# Designing a minibinder for a bacterial putative conserved cation transport regulator

Target sequence: MPYAEIDNLPPPVRAHLPLHALEIYRAAFNHAWTQYAARGPLERERIAHRVAWAAVKHKYEKVGEAWLPRAYD

Starting binder: SEKEVIEKLIEKIKASKSAAEAIDLIKKVVKENNFLLTEDADDDSYMFLIYDKKDKNKRLAFILFDKNKLTISYSQ

Here is the predicted structure of the unmutated complex.
Amino acid sequence: MPYAEIDNLPPPVRAHLPLHALEIYRAAFNHAWTQYAARGPLERERIAHRVAWAAVKHKYEKVGEAWLPRAYD
Amino acid sequence: SEKEVIEKLIEKIKASKSAAEAIDLIKKVVKENNFLLTEDADDDSYMFLIYDKKDKNKRLAFILFDKNKLTISYSQ
């Protein structure tokens, strides 16, 4: 199900990511949710979360327990 | 209830000594309760989604944990 606000994201996602990364996650999730509407509901959600994490990882990297912006390029 | 089953699972996962132990518990509970499960992983973590078989749009649990350490959440 698409997330109208970052506060609606699953707590594990919200607990680890800074605000801007949460905005990236939500936008990527909602886009993928729409794109994969023809999949069964379980696969639709799994894929949408996978796409959202990939979008976050494009801009952020995990350093220890924290997610930090990729400083270069 | 499904909520109580999931809450007990979460408590057991938090007490687990390894990712392997936590994964075994998740799969055991899913099988014992006839739930549905999706799983995925990336370089950093495992993601497990547990669903009610009777309503596949209703997620019973979102479980995300670090490959070396656990971070856990529950939602319906």
């Amino acid at each position: 199900m698409p997330y109208a606000e970052i506060d609606n994201l699953p707590p594990p996602v919200r607990a680890h990511l800074p605000l801007h990364a949460l905005e990236i996650y939500r936008a990527a999730f909602n886009h993928a949710w729409t794109q994969y509407a023809a999949r069964g509901p379980l696969e639709r959600e799994r894929i949408a979360h996978r796409v959202a994490w990939a979008a976050v990882k494009h801009k952020y990297e995990k350093v220890g327990e924290a997610w930090l912006p990729r400083a270069y390029d | 209830s499904e909520k109580e089953v999931i809450e007990k699972l979460i408590e057991k996962i938090k007490a687990s000594k390894s990712a392997a132990e936590a994964i075994d518990l998740i799969k055991k509970v899913v099988k014992e309760n006839n739930f549905l499960l999706t799983e995925d992983a990336d370089d950093d973590s495992y993601m497990f989604l547990i669903y009610d078989k009777k309503d596949k749009n209703k997620r019973l649990a979102f479980i995300l944990f670090d490959k070396n350490k656990l971070t856990i959440s529950y939602s319906q």

All structures and binding effects described here come from computation, and none has been measured.

1. Which way does predicted affinity move with L36M, T38D, D44Q and T71Q? Sharply downward. On the first strand, D38 gives up packing against target L42 and R46 and pairs with R50, while binder D40 loses its salt bridges to both arginines. Loop residue Q44 trades a salt bridge with target K57 for a hydrogen bond to the K62 backbone. The lost charge pairs may matter, but no single edit can be blamed.

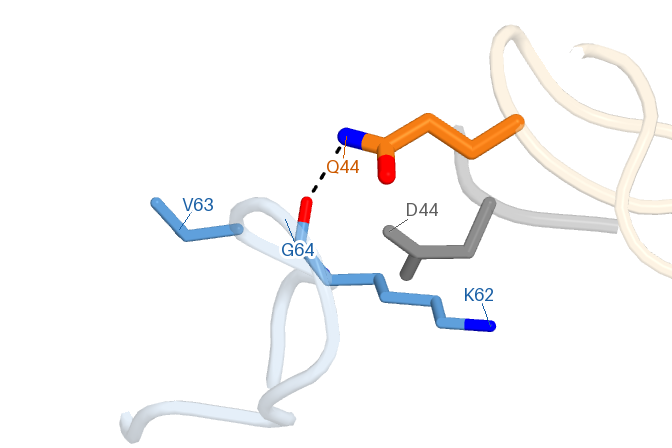
D44Q near target K62, V63 and G64, with the old binder laid onto the new pose; the old side chain is gray, the new one orange and the target's residues blue. Only one of the repeated predictions is pictured each time, with dashes for its possible hydrogen bonds; the text counts only contacts that most of the models share.

2. What's the verdict on K69S? Favourable: predicted binding improves, and the edit is kept. The lysine in this loop only grazes target E65, whereas serine forms a hydrogen bond to it. A short, well-placed donor seems more useful here than a long, flexible side chain, even one of opposite charge.

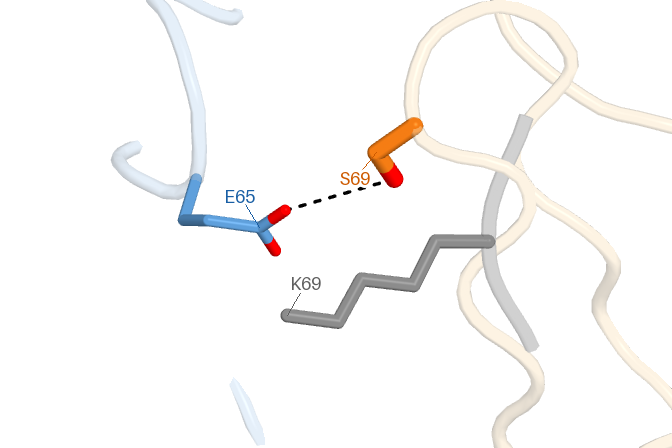
K69S beside target E65.

3. Is the Y74M variant a stronger binder than the best design so far? No, it is predicted to be weaker. Both side chains on this last strand merely brush target P12, so their own contacts explain little. Binder S69 loses its hydrogen bond to E65, which suggests an indirect effect.

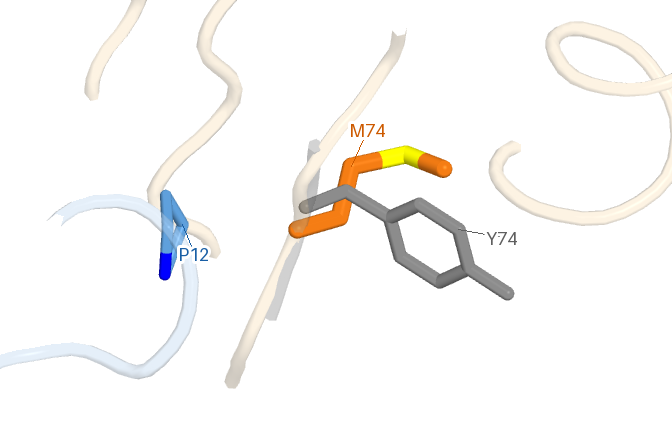
Y74M beside target P12.

4. A quick check on E39A, M47F, R59N and L64Y: gain, loss or wash? A large predicted loss. On the second strand, F47 reaches beyond target H49 to R46, R50 and W53. However, N59 gives up a salt bridge to target E45, Y64 loses contact with P12, and binder S69 lets go of E65. Wider aromatic packing does not rescue this combination.

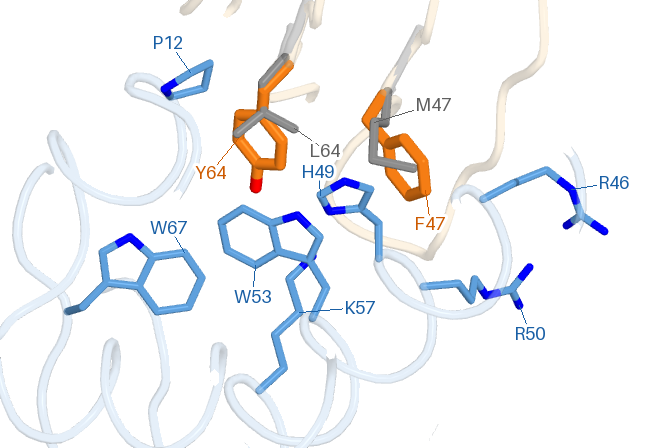
M47F and L64Y among target P12, R46, H49, R50, W53, K57 and W67.

5. Should we expect the D42G variant to keep, gain or lose binding? It is likely to lose a great deal. The first-strand aspartate forms a salt bridge with target K57, and glycine makes no lasting contact. That charge pair probably matters, though glycine may also loosen the strand.

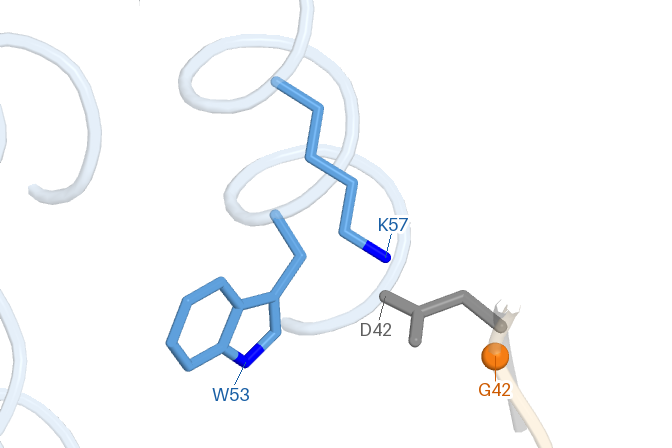
D42G near target W53 and K57.

6. Where does S45Q take the predicted affinity? Upward, so it joins K69S in the best design so far. Serine on the second strand has no stable contact with the target, while the longer glutamine lies against W53. Binder D44 also gains packing on target K62. Covering more of the tryptophan's broad ring plausibly helps.

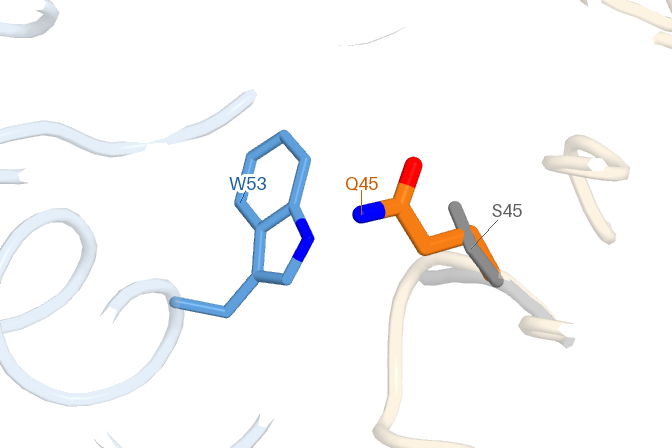
S45Q beside target W53.

7. What's the verdict on L36F, Y51R, N57R and S75N? Strongly unfavourable, with much weaker predicted binding. F36 hardly reaches target L42, which the leucine packs against, and binder T38 loses that contact too. R51 turns a hydrogen bond with target E45 into a salt bridge, yet the variant still suffers. Poorer coverage of L42 is one possible cause among these combined changes.

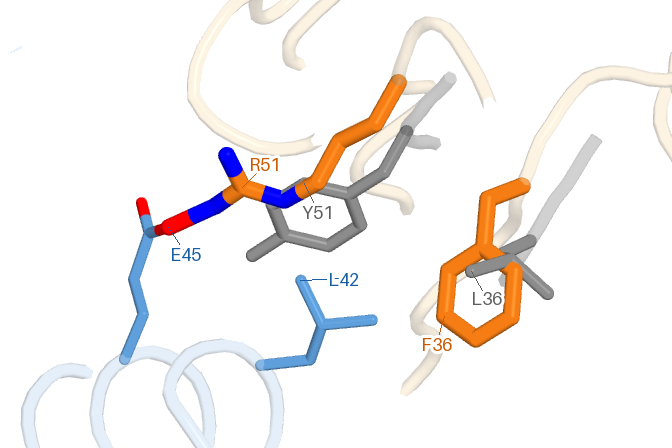
Y51R and L36F near target L42 and E45.

8. Does the variant with E39M, R59E, F62V and L64S bind more strongly than the best design so far? No, the prediction is far weaker, and the complex cannot be modelled reliably, so the new contacts are unknown. Before the edits, third-strand F62 and L64 together cover target P10, P12, V13, H49 and W53, and R59 pairs with E45. Shrinking both hydrophobic side chains and reversing that charge could each be costly.

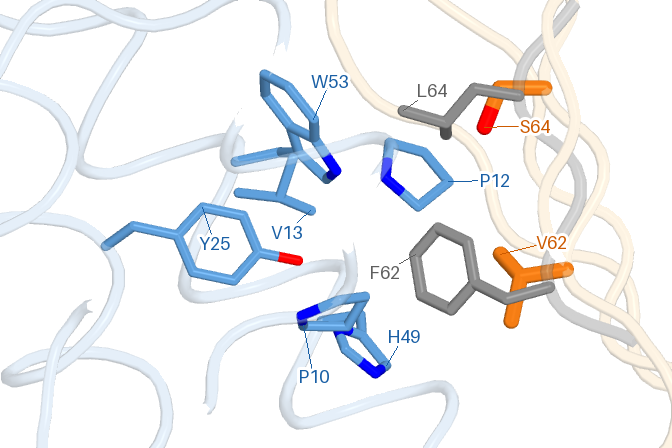
F62V and L64S, laid onto the earlier design's pose, with target P10, P12, V13, Y25, H49 and W53.

9. Is D40E a gain, a loss or a wash? A predicted wash, and the aspartate stays. On the first strand, it forms salt bridges with target R46 and R50. Glutamate packs against both but bridges only R46, while binder T71 picks up a hydrogen bond to target E65. The longer acid appears to be tolerated.

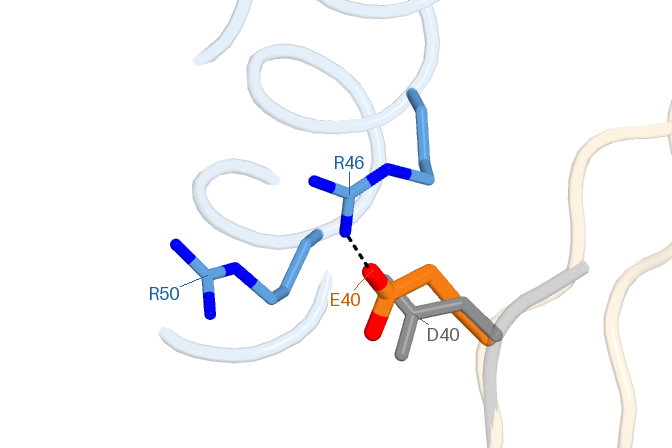
D40E beside target R46 and R50.

10. Would you expect the D40K variant to keep, gain or lose binding? It is likely to lose binding. Lysine retains packing on target R50 but neither salt bridge, and the same T71 hydrogen bond appears without making up the difference. Taken with D40E, this suggests that the two arginines favor a negative partner.

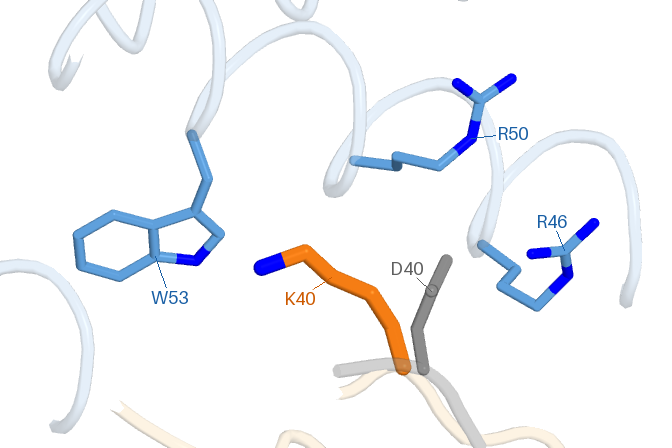
D40K near target R46, R50 and W53.

11. In which direction does L64E move the predicted affinity? Steeply downward. Leucine on the third strand packs against target P12 and W53. Glutamate stays on W53 and hydrogen bonds to it but leaves P12, and binder D40, D42 and D44 all lose some packing. One hydrogen bond probably cannot repay the cost of putting a charge on this hydrophobic patch.

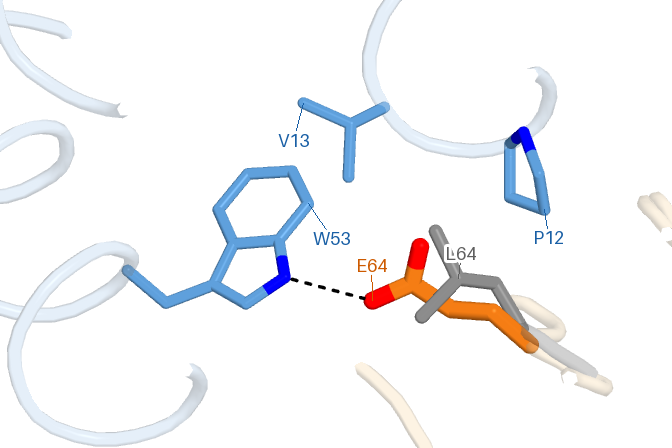
L64E near target P12, V13 and W53.

12. What's the verdict on N34K, E39I, S73D and S75A? Favourable: predicted binding improves, and all four are carried forward. On the last strand, D73 keeps serine's contact with target P12 and hydrogen bond to H16, and shifts packing from H16 to A15, though it sits near the like-charged E65. A75 still rests on P11 and P12. Binder K34 and I39 make little or no contact, so the source of the gain is unclear.

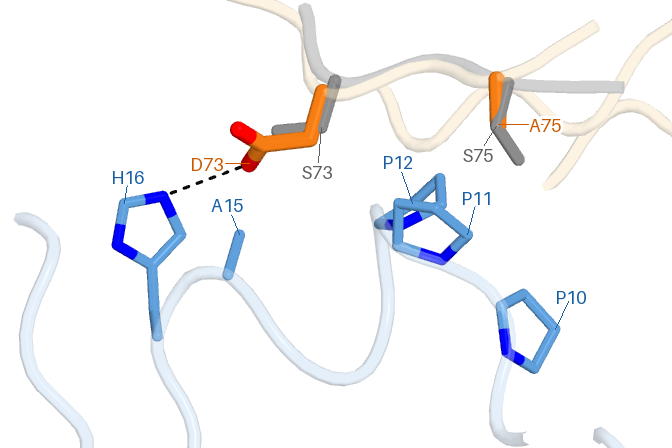
S73D and S75A with target P10, P11, P12, A15 and H16.

13. Is the D43N variant a stronger binder than the best design so far? No, it is predicted to be about equivalent, and the edit is dropped. Either side chain in this loop only skims target K57. Unlike its neighbour D42, binder D43 has no salt bridge to lose, which may be why its charge is dispensable.

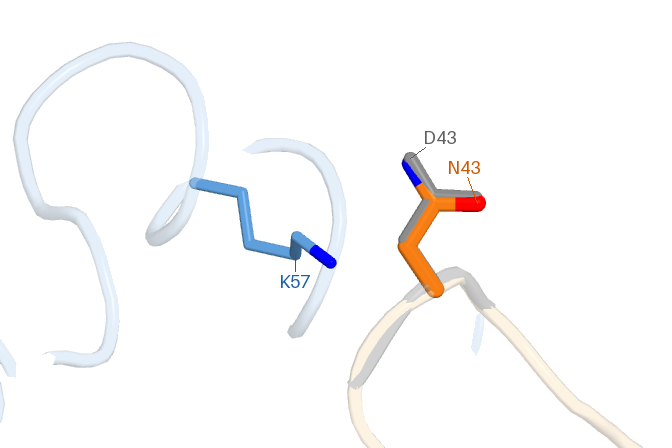
D43N beside target K57.

14. Gain, loss or wash for D66N? A wash in the prediction, so D66 remains. This third-strand aspartate pairs with target K62 but also lies close to the negative E65. Asparagine removes both the attraction and the repulsion, and hydrogen bonds to E65. These effects may roughly cancel.

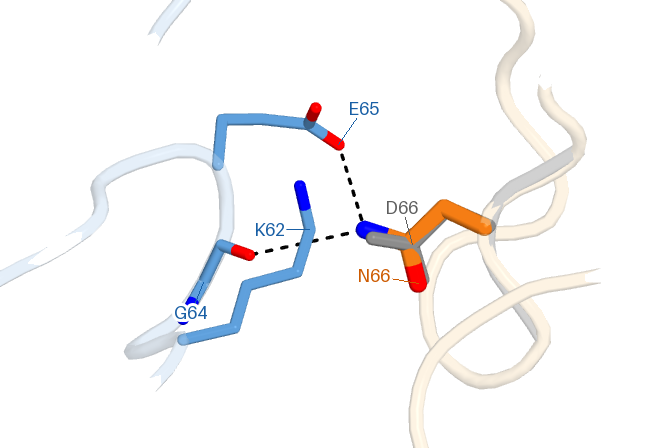
D66N near target K62, G64 and E65.

15. Is the variant with T38I, D44E, L49V and K56Q expected to keep, gain or lose binding? It is likely to lose binding. I38 adds packing on target E45, but the shorter V49 nearly leaves that residue, and binder R59 loses its salt bridge to it. E44 no longer pairs with target K57, although binder D43 takes over. A weaker hold on E45 may contribute, but the edits cannot be separated.

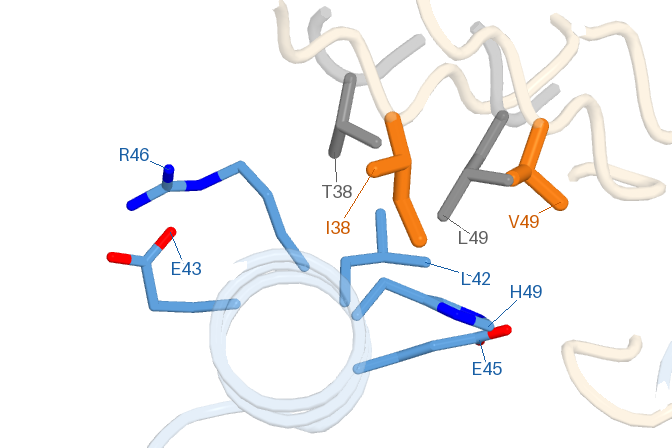
T38I and L49V among target L42, E43, E45, R46 and H49.

16. Which way does predicted affinity go with L64F? Far downward. Phenylalanine keeps target P12 and W53 and adds H16, but binder T38 and M47 lose packing on R46, and D42 loses it on K57. The larger ring may push the binder out of its fit. Together with L64E, this suggests that position 64 needs both leucine's size and its hydrophobicity.

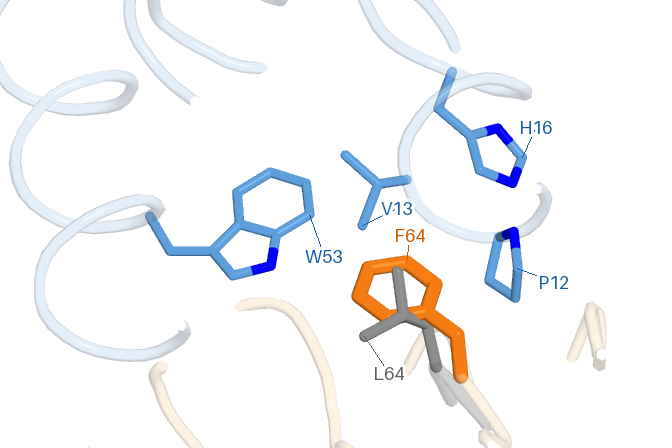
L64F with target P12, V13, H16 and W53.

The best design overall comes from variant 12 and carries N34K, E39I, S45Q, K69S, S73D and S75A. It is predicted to bind far better than the start, with a confidently modelled interface.

Final binder: SEKEVIEKLIEKIKASKSAAEAIDLIKKVVKENKFLLTIDADDDQYMFLIYDKKDKNKRLAFILFDKNSLTIDYAQ

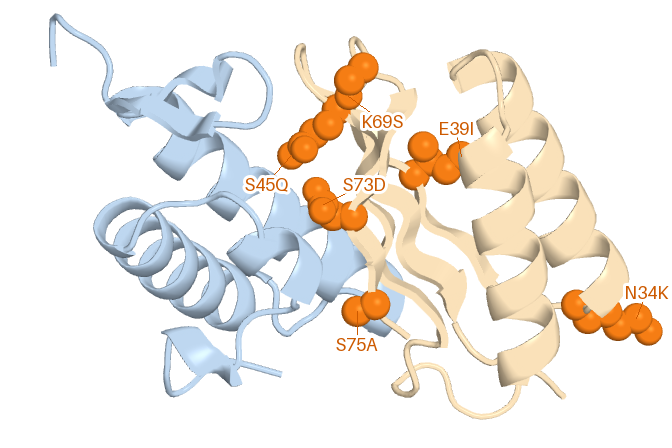
The final complex, with the target pale blue, the binder pale orange and side chains that differ from the start as orange spheres.

What does this target want from a binder? The predictions favor a hydrophobic centre, with binder F62 and L64 over the target surface around P12, H49 and W53. Leucine at 64 beats every replacement tried. They also favor acids at binder 40, facing R46 and R50, and at 42, facing K57.

Small polar S69 suits target E65. Glutamine at binder 45 helps too, although its contact with W53 does not persist in the final model. Binder L36, T38, L49, Y51 and R59 hold target L42 and E45, and D44 pairs with K57; these look worth keeping, though they are only changed in groups. Binder positions 43 and 66 tolerate asparagine.

The predictions argue against lysine at 40, glycine at 42, methionine at 74, and a charge or an aromatic ring at 64. An added contact is no gain in itself when contacts elsewhere are lost.